Designing a helical minibinder against a Bacteroidota response regulator

The chemical problem at this site was to cover a greasy patch edged with charges of both signs. The target, a response regulator from a Bacteroidota bacterium, presented a helix bearing aromatic and aliphatic side chains, with acidic residues and lysines close by. Burying nonpolar surface generally favors association, whereas burying a charge without a partner is costly.

Target sequence: MKHKLVLLVDDDADNNFVNAWILKKEFAEEVEAKQSAQEAIEYLRQRSNLRLELPSVIFLDIRMPIMDGFAFLDEFEKLSSHVKENCKIVMLSSSFDKSDYNRAMDNSHVVKYINKPLTPEALNDIK

Starting binder sequence: QAEGLSEEELEEKLDAFIAELQEFLEENKGDKEARKEFREEYPPFYEAVKNYMRQERERRRRRRAQ

Predicted structure:
Amino acid sequence: MKHKLVLLVDDDADNNFVNAWILKKEFAEEVEAKQSAQEAIEYLRQRSNLRLELPSVIFLDIRMPIMDGFAFLDEFEKLSSHVKENCKIVMLSSSFDKSDYNRAMDNSHVVKYINKPLTPEALNDIK
Amino acid sequence: QAEGLSEEELEEKLDAFIAELQEFLEENKGDKEARKEFREEYPPFYEAVKNYMRQERERRRRRRAQ
């Protein structure tokens, strides 16, 4: 069963392009992409305030300029309970780092940590 | 010859392109000149992916409206 809406957060437009294709094939009906954590937080806030569909899954890159994936998690925690209860986070990393993994998985909103590249197989256990 | 491809055959070609792009991005992190050259060599494939995704969205909207 496909998700209705998911969100990609990655400062690299080429990564968003590739990952949007992969996600739209079997995982999601619609994919929204943002190139900064700041834009993604504002997007979530606006959709919640307007009572629009929230992304059920957020694919969040760790390494981004200005506001990285961990800073995103800090700002995400400040959003409404409606957002936090309806949006699950999957962290994406370009290389495995045990410290990053442990830090990401300690966050109650993070349900999975994936080493890039994002593959259809990596999506199989995300509900 | 793209017009003669079934939807399934086109999807397979675009899957192959995306896989090649994904590998290219991993091998050329931070190399802006290599990325520019890749985009300039493959613009029809980028547009084909965008068009395919737009058409899939349109088909879903039509099915749900019925």
């Amino acid at each position: 069963m496909k998700h209705k809406l998911v969100l990609l957060v990655d400062d690299d437009a080429d990564n968003n392009f590739v990952n949007a294709w992969i996600l739209k094939k079997e995982f999601a009906e619609e994919v929204e992409a943002k190139q900064s954590a700041q834009e993604a937080i504002e997007y979530l806030r606006q959709r919640s305030n307007l009572r629009l569909e929230l992304p059920s899954v957020i694919f969040l890159d760790i390494r981004m300029p200005i506001m990285d994936g961990f800073a995103f998690l800090d700002e995400f925690e400040k959003l409404s309970s409606h957002v936090k209860e309806n949006c699950k986070i999957v962290m994406l990393s370009s290389s495995f780092d045990k410290s990053d993994y442990n830090r990401a998985m300690d966050n109650s909103h993070v349900v999975k940590y994936i080493n890039k590249p994002l593959t259809p197989e990596a999506l199989n256990d995300i509900k | 010859q793209a017009e003669g491809l079934s939807e399934e055959e086109l999807e397979e070609k675009l899957d192959a392109f995306i896989a090649e792009l994904q590998e290219f991005l991993e091998e050329n992190k931070g190399d802006k000149e290599a990325r520019k050259e890749f985009r300039e060599e493959y613009p029809p494939f980028y547009e084909a992916v965008k068009n395919y995704m737009r058409q899939e969205r349109e088909r879903r909207r039509r099915r749900r409206a019925q």

All structures and outcomes here were computed, and none was checked by experiment.

The starting binder, 66 residues long, used two helices. From the first, L14, I18 and L21 lay against the target's F17, V18 and W21, while E11 and D15 paired with the target's K25. The second helix also covered the target's F17 and W21, and carried arginines that reached acidic residues at both ends of the site. Each candidate was made from the best design so far, the incumbent, and compared with it. Mutations always refer to the binder.

Candidate 1. Y46V, K50I and M53Q together were expected to hurt binding. In the incumbent, Y46 and K50 had rested on the target's F17, and M53 on its A20, W21 and K24. The candidate had no reliable pose, so its new contacts were unknown, and none of the three mutations could be singled out.

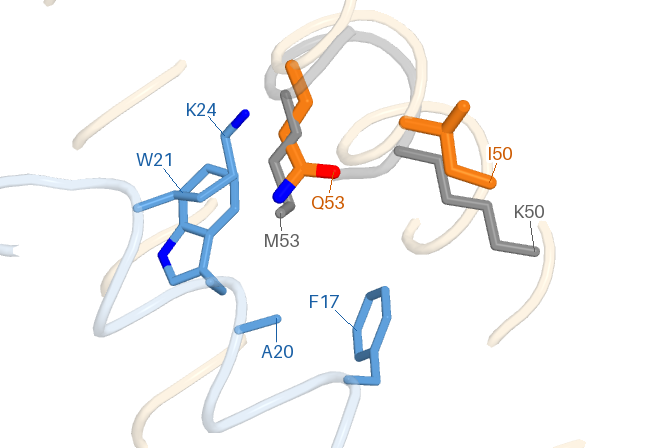
M53Q and K50I are shown near the target's F17, A20, W21 and K24, with old side chains in gray, new ones in orange and target residues in blue. Only one of the repeated predictions is pictured each time, with dashes for its possible hydrogen bonds; only those that persist from model to model count as bonds in the text.

Candidate 2. The combination of L14V, D15E and K29R was also predicted to hurt. Binder L14 had touched the target's W21, D15 had hydrogen-bonded to that tryptophan and formed a salt bridge with K25, and binder K29 had only grazed the target's S94. No dependable complex emerged. A shorter valine or a longer acid might have spoiled the fit around W21, since even conservative mutations change a side chain's reach.

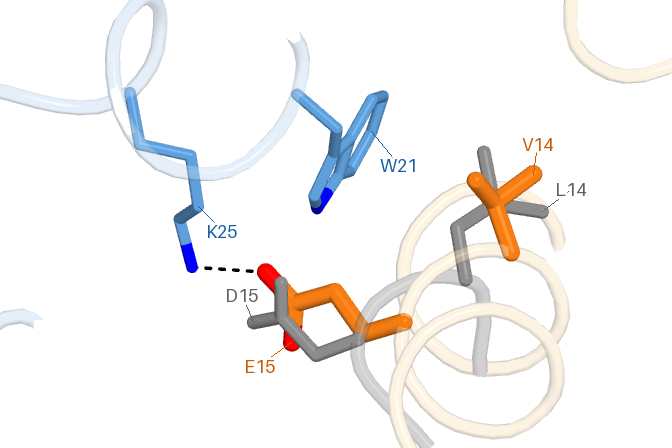
D15E and L14V appear beside the target's W21 and K25.

Candidate 3. A34K was expected to make little difference. Neither alanine nor lysine held a steady contact with the target. Small shifts elsewhere, such as binder R35 settling against the target's D14, brought no net advantage, and the starting design remained the incumbent.

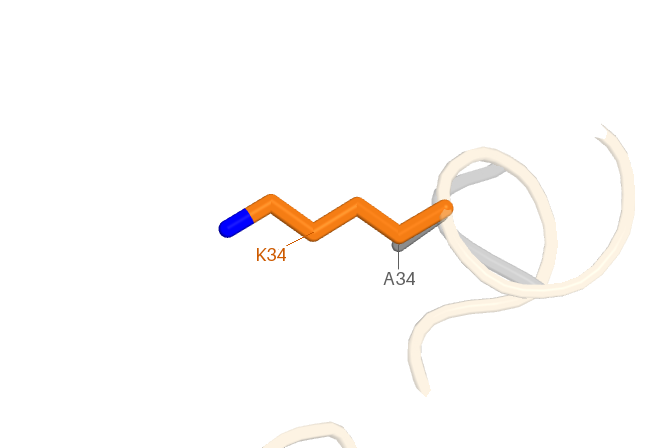
A34K is shown with no target residue near enough to draw.

Candidate 4. With K29L, V49L and R64Y, the prediction was that binding would be badly hurt. Binder V49 had sat against both F17 and W21 of the target, and R64 had formed a salt bridge with the target's E29, while binder K29 made only slight contact. The candidate could not be placed with confidence. Leucine may have crowded the aromatic rings, and tyrosine could not supply arginine's charge, but these effects were not separated.

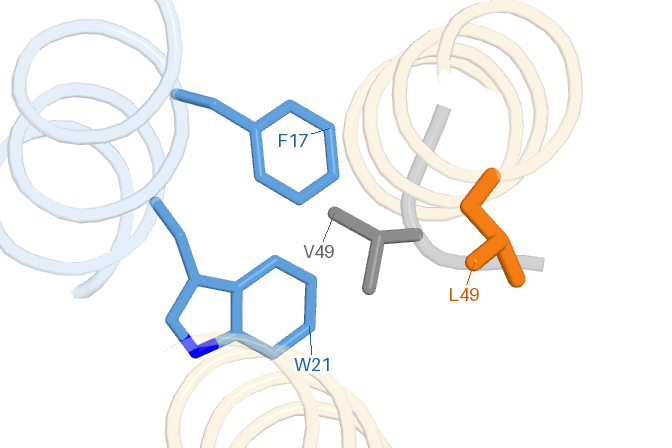
V49L is shown by the target's F17 and W21, with the variant laid onto the earlier design's pose.

Candidate 5. M53Q with A65R was expected to help. Glutamine kept methionine's contacts with the target's W21 and K24 but gave up A20, and position 65 had no steady contact before or after. Elsewhere, binder E26 came against the target's P117, and R60 traded a hydrogen bond to the backbone of the target's K24 for a salt bridge with E30. A polar amide may have suited this border between a ring and a lysine, although neither mutation was tested alone. Both entered the new incumbent, so M53Q, also present in candidate 1, was not harmful in every setting.

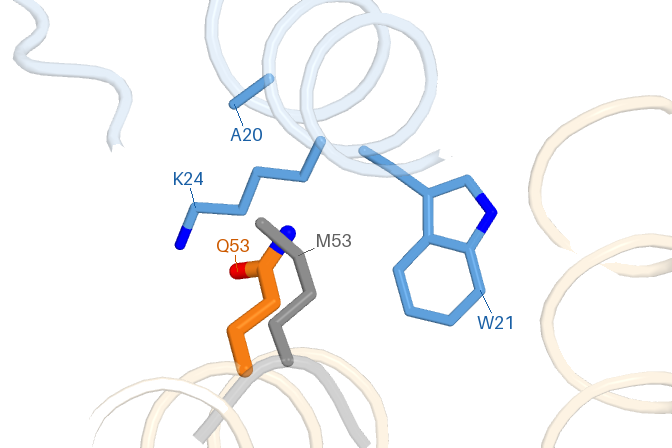
M53Q is shown with the target's A20, W21 and K24.

Candidate 6. N51D left predicted binding essentially unchanged. Position 51 belonged to the second helix but engaged the target with neither side chain, so the added charge presumably had little to act on. The mutation was not kept.

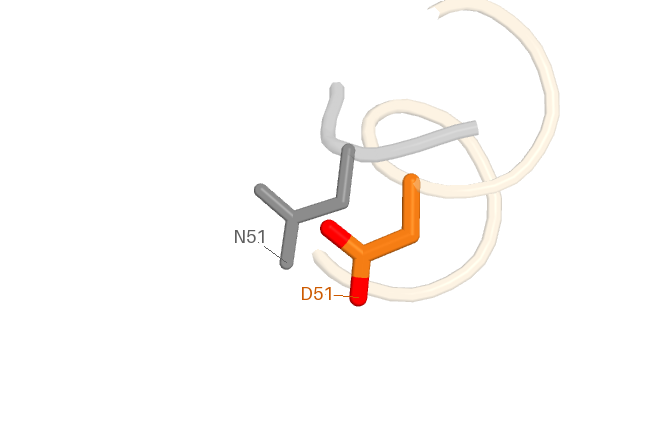
N51D is shown, with no target residue close enough to include.

Candidate 7. Y46L and Y52M were expected to hurt a great deal. Each tyrosine had leaned on an aromatic residue of the target, Y46 on F17 and Y52 on W21, and without them no convincing pose was found. Both replacements were nonpolar, which suggested that shape mattered at one or both positions.

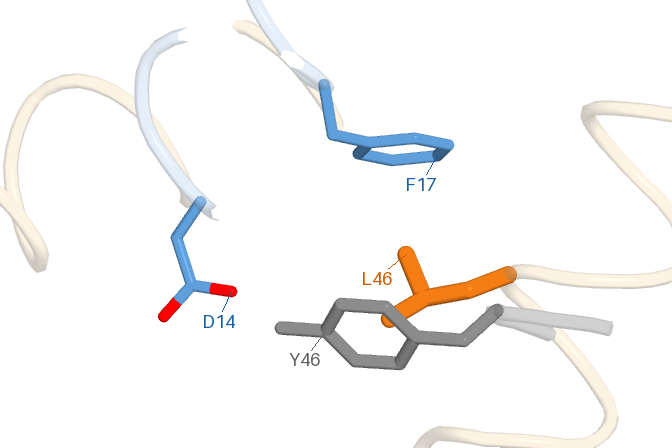
Y46L appears near the target's D14 and F17.

Candidate 8. Pairing E11Q with E26Y was predicted to hurt. Binder E11 had formed a salt bridge with the target's K25, whereas the neutral glutamine merely brushed K25 and W21. Tyrosine at position 26 lay against the target's P117, as glutamate had. The lost charge pair was the likelier explanation, though a cost from tyrosine could not be excluded.

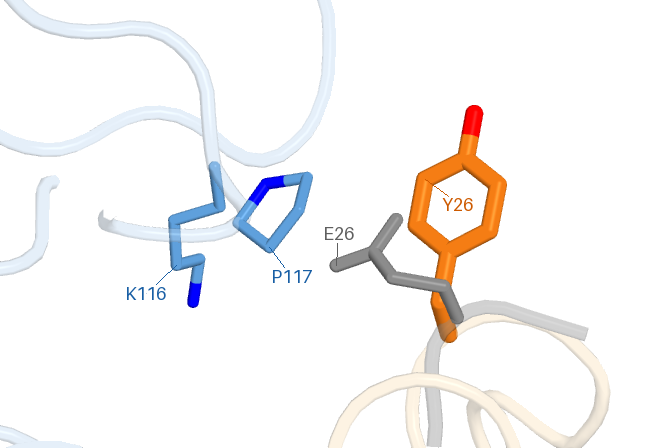
E26Y is shown beside the target's K116 and P117.

Candidate 9. Y42N and Y46D were expected to hurt severely. Binder Y42 had made no steady target contact, while Y46 had helped cover the target's F17. The pose became uncertain. Aspartate would be a poor partner for a phenyl ring, especially with the target's acidic D14 nearby, and losing Y42 might also have disturbed the binder's own structure.

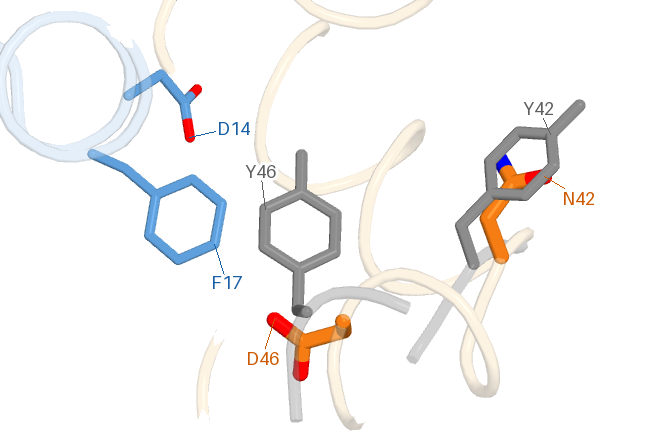
Y46D and Y42N are shown near the target's D14 and F17, with the variant overlaid on the earlier design's pose.

Candidate 10. R35A together with R61L was expected to help. Binder R35 had formed a salt bridge with the target's D12, and alanine retained only a faint contact with D14. Position 61 had no steady contact in either form. Binder R57 no longer sat close to the target's like-charged K24, which may have eased repulsion, but the contacts did not clearly explain the gain. The bridge to D12 was evidently dispensable, and both mutations were carried forward.

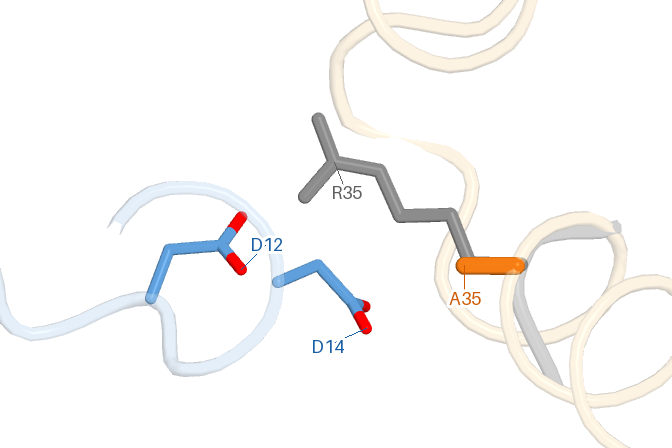
R35A is shown with the target's D12 and D14.

Candidate 11. For E26M alone, the expected effect was about neutral. Methionine rested on the target's P117 just as glutamate had, so this contact did not appear to need a charge. Binder R64 also drew near the target's positively charged K4. The incumbent stood.

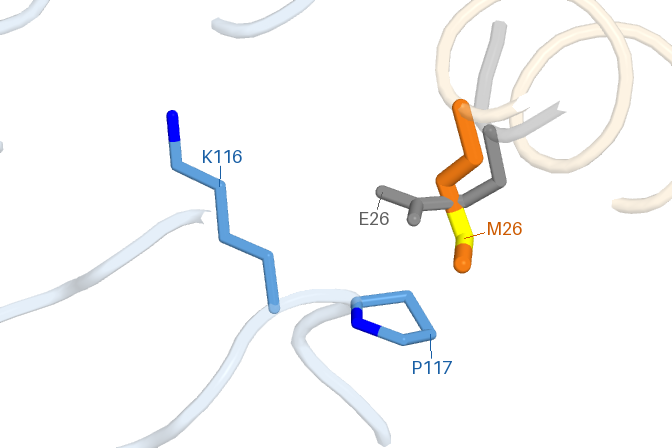
E26M appears next to the target's K116 and P117.

Candidate 12. L25M, K50R and R60K were predicted to hurt markedly. Methionine at position 25 kept leucine's contact with the target's D14 and added V18, and R50 stayed on the target's F17. Lysine at position 60 still touched the target's E29, but lost arginine's hydrogen bond to that residue's backbone and its salt bridge with E30. Binder D15 also packed less against the target's K25. The losses at position 60 were the most plausible cause, since arginine's broad guanidinium group can span partners that lysine's amine cannot.

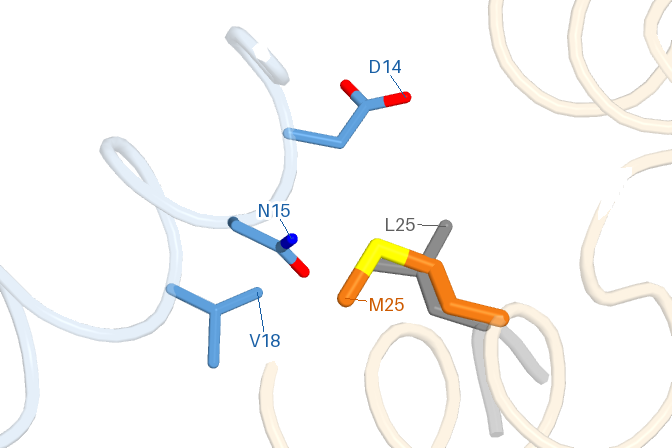
L25M is shown among the target's D14, N15 and V18.

Candidate 13. E11F with F17Q was expected to hurt greatly. In the incumbent, binder E11 had touched the target's W21 and paired with K25, while the binder's own F17 had scarcely reached the target's F17. No trustworthy pose remained. As in candidate 8, removing the acid at position 11 accompanied a setback, although replacing a phenylalanine could also have weakened the packing between the binder's helices.

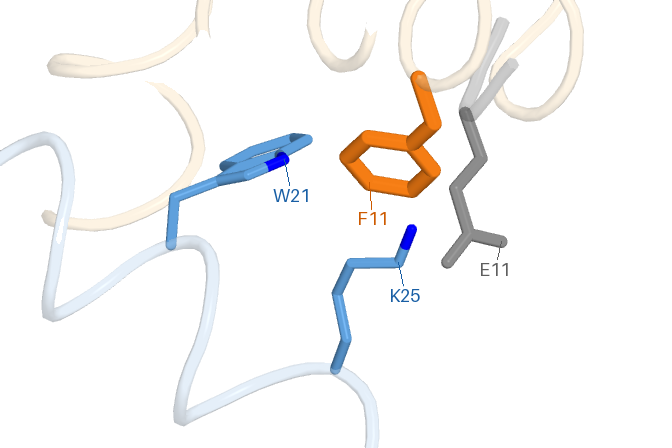
E11F is shown by the target's W21 and K25.

Candidate 14. Combining L14V, L25Y and Q53E was expected to hurt heavily. Binder L14 had contacted the target's W21, L25 its D14, and Q53 its W21 and K24. The candidate lacked a credible pose. Shortening one side chain, enlarging another and placing a charge beside tryptophan were all possible causes. L14V had now appeared in two unfavorable candidates, but never alone.

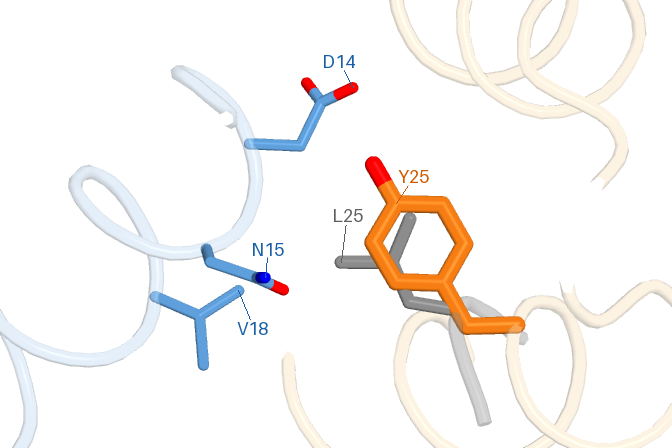
L25Y is shown near the target's D14, N15 and V18, with the variant placed on the earlier design's pose.

Candidate 15. L21F, E26M and P43A were expected to help. Phenylalanine kept leucine's contacts with the target's F17 and V18 and extended to D14, while binder I18 newly reached the target's I22. M26 stayed on the target's P117, position 43 had no steady contact, and binder K29 lost a hydrogen bond to the backbone of the target's S94. Since E26M had been neutral alone, the gain more likely came from the larger ring, from alanine's greater compatibility with a helix, or from both. All three joined the incumbent.

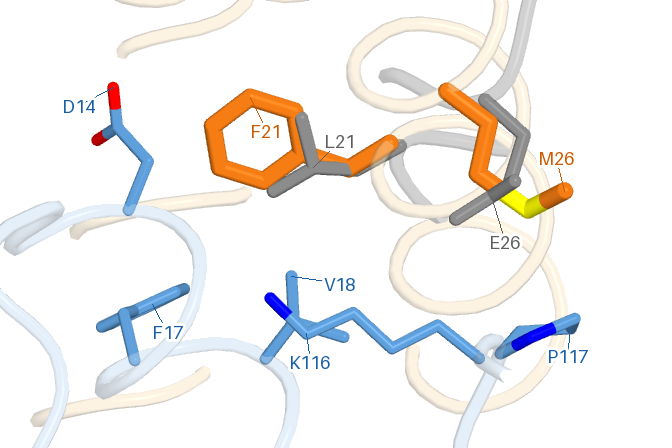
L21F and E26M are shown with the target's D14, F17, V18, K116 and P117.

Candidate 16. On its own, Y46V was expected to help. Valine packed against the target's F17 as tyrosine had, and binder M26 gained contact with the target's K116. A compact side chain may have let the helices settle better now that binder F21 also lay against that ring. The same mutation had been part of unfavorable candidate 1, with different companions and a different background, a reminder that a group's outcome says little about each member. This candidate became the incumbent.

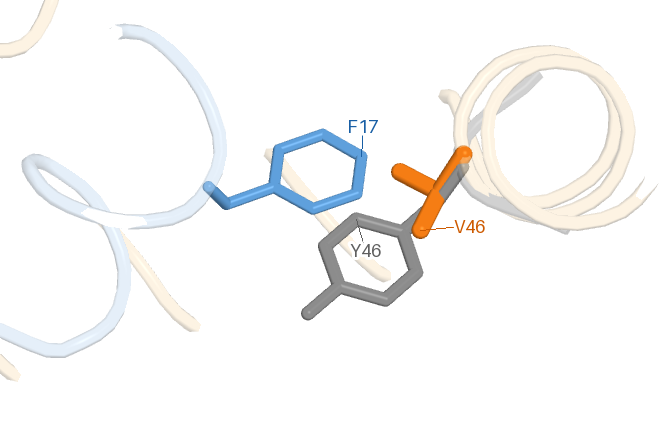
Y46V appears against the target's F17.

Candidate 17. R64E was expected neither to help nor to hurt appreciably. It replaced a salt bridge to the target's E29 with a close approach of like charges. The contacts did not explain this tolerance, though water may have screened charges so near the binder's end. Arginine was retained.

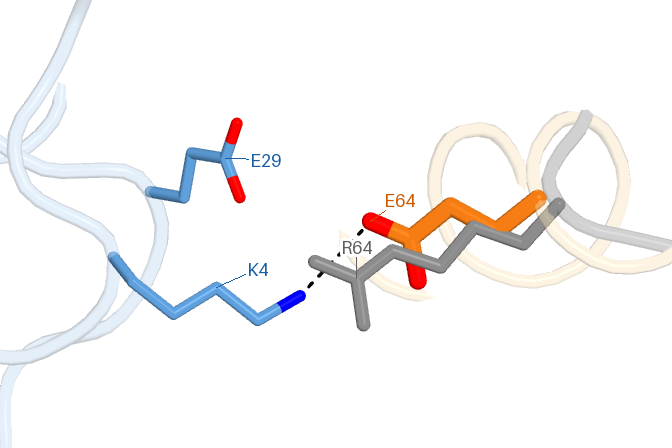
R64E is shown with the target's K4 and E29.

Candidate 18. I18V and V46A were predicted to hurt sharply. Binder I18 had touched the target's F17, V18, W21 and I22, but valine reached only V18 and W21. Alanine at position 46 hardly met the target's F17. Although binder D15 gained packing on the target's W21, and binder F17 on the target's F17, trimming both side chains probably left the nonpolar patch underfilled. Neither mutation was kept.

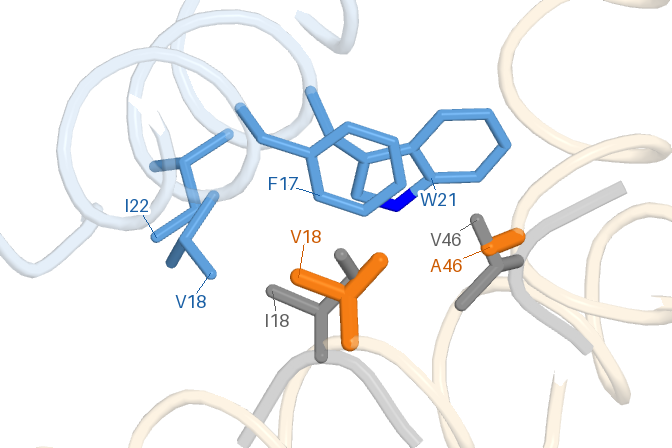
I18V and V46A are shown with the target's F17, V18, W21 and I22.

The best design overall was candidate 16, which carried L21F, E26M, R35A, P43A, Y46V, M53Q, R61L and A65R. Its interface was modelled with confidence, and it was predicted to bind far better than the starting design.

Final binder sequence: QAEGLSEEELEEKLDAFIAEFQEFLMENKGDKEAAKEFREEYAPFVEAVKNYQRQERERRLRRRRQ

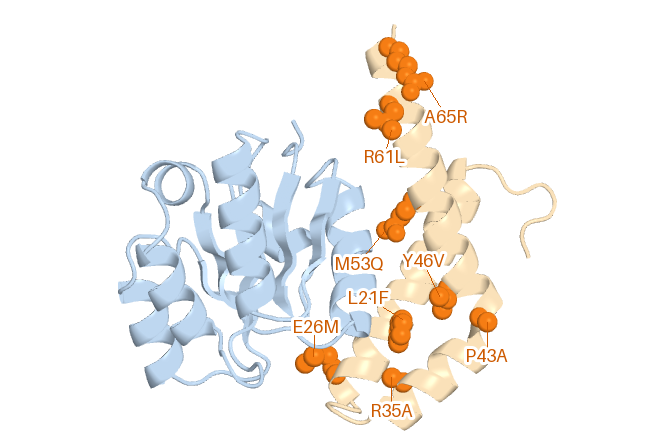
The final complex is shown with the target in pale blue, the binder in pale orange and the side chains that differ from the start as orange spheres.

The predictions favored close nonpolar coverage of the target's F17, V18, W21 and I22. On the binder, this meant isoleucine at 18, phenylalanine at 21 and valine at 46, supported by L14, V49 and Y52. Valine at 46 was the only gain traced to a single mutation, so the other preferences were less certain.

Around that core, the predictions favored acids at binder positions 11 and 15 facing the target's K25, glutamine at 53 beside its W21 and K24, and arginine at 60 engaging its E29 and E30. The best design also kept binder R39 and R57 paired with the target's D14 and E30, and Q22 hydrogen-bonded to the backbone of the target's L118, though these were never varied. Positions 26, 34, 51 and 64 tolerated the single mutations tried, and the salt bridge from 35 could be spared. The changes to avoid, on these predictions, were shrinking 18 and 46 together, placing an acid against the target's F17, removing the acid at 11 and exchanging arginine for lysine at 60.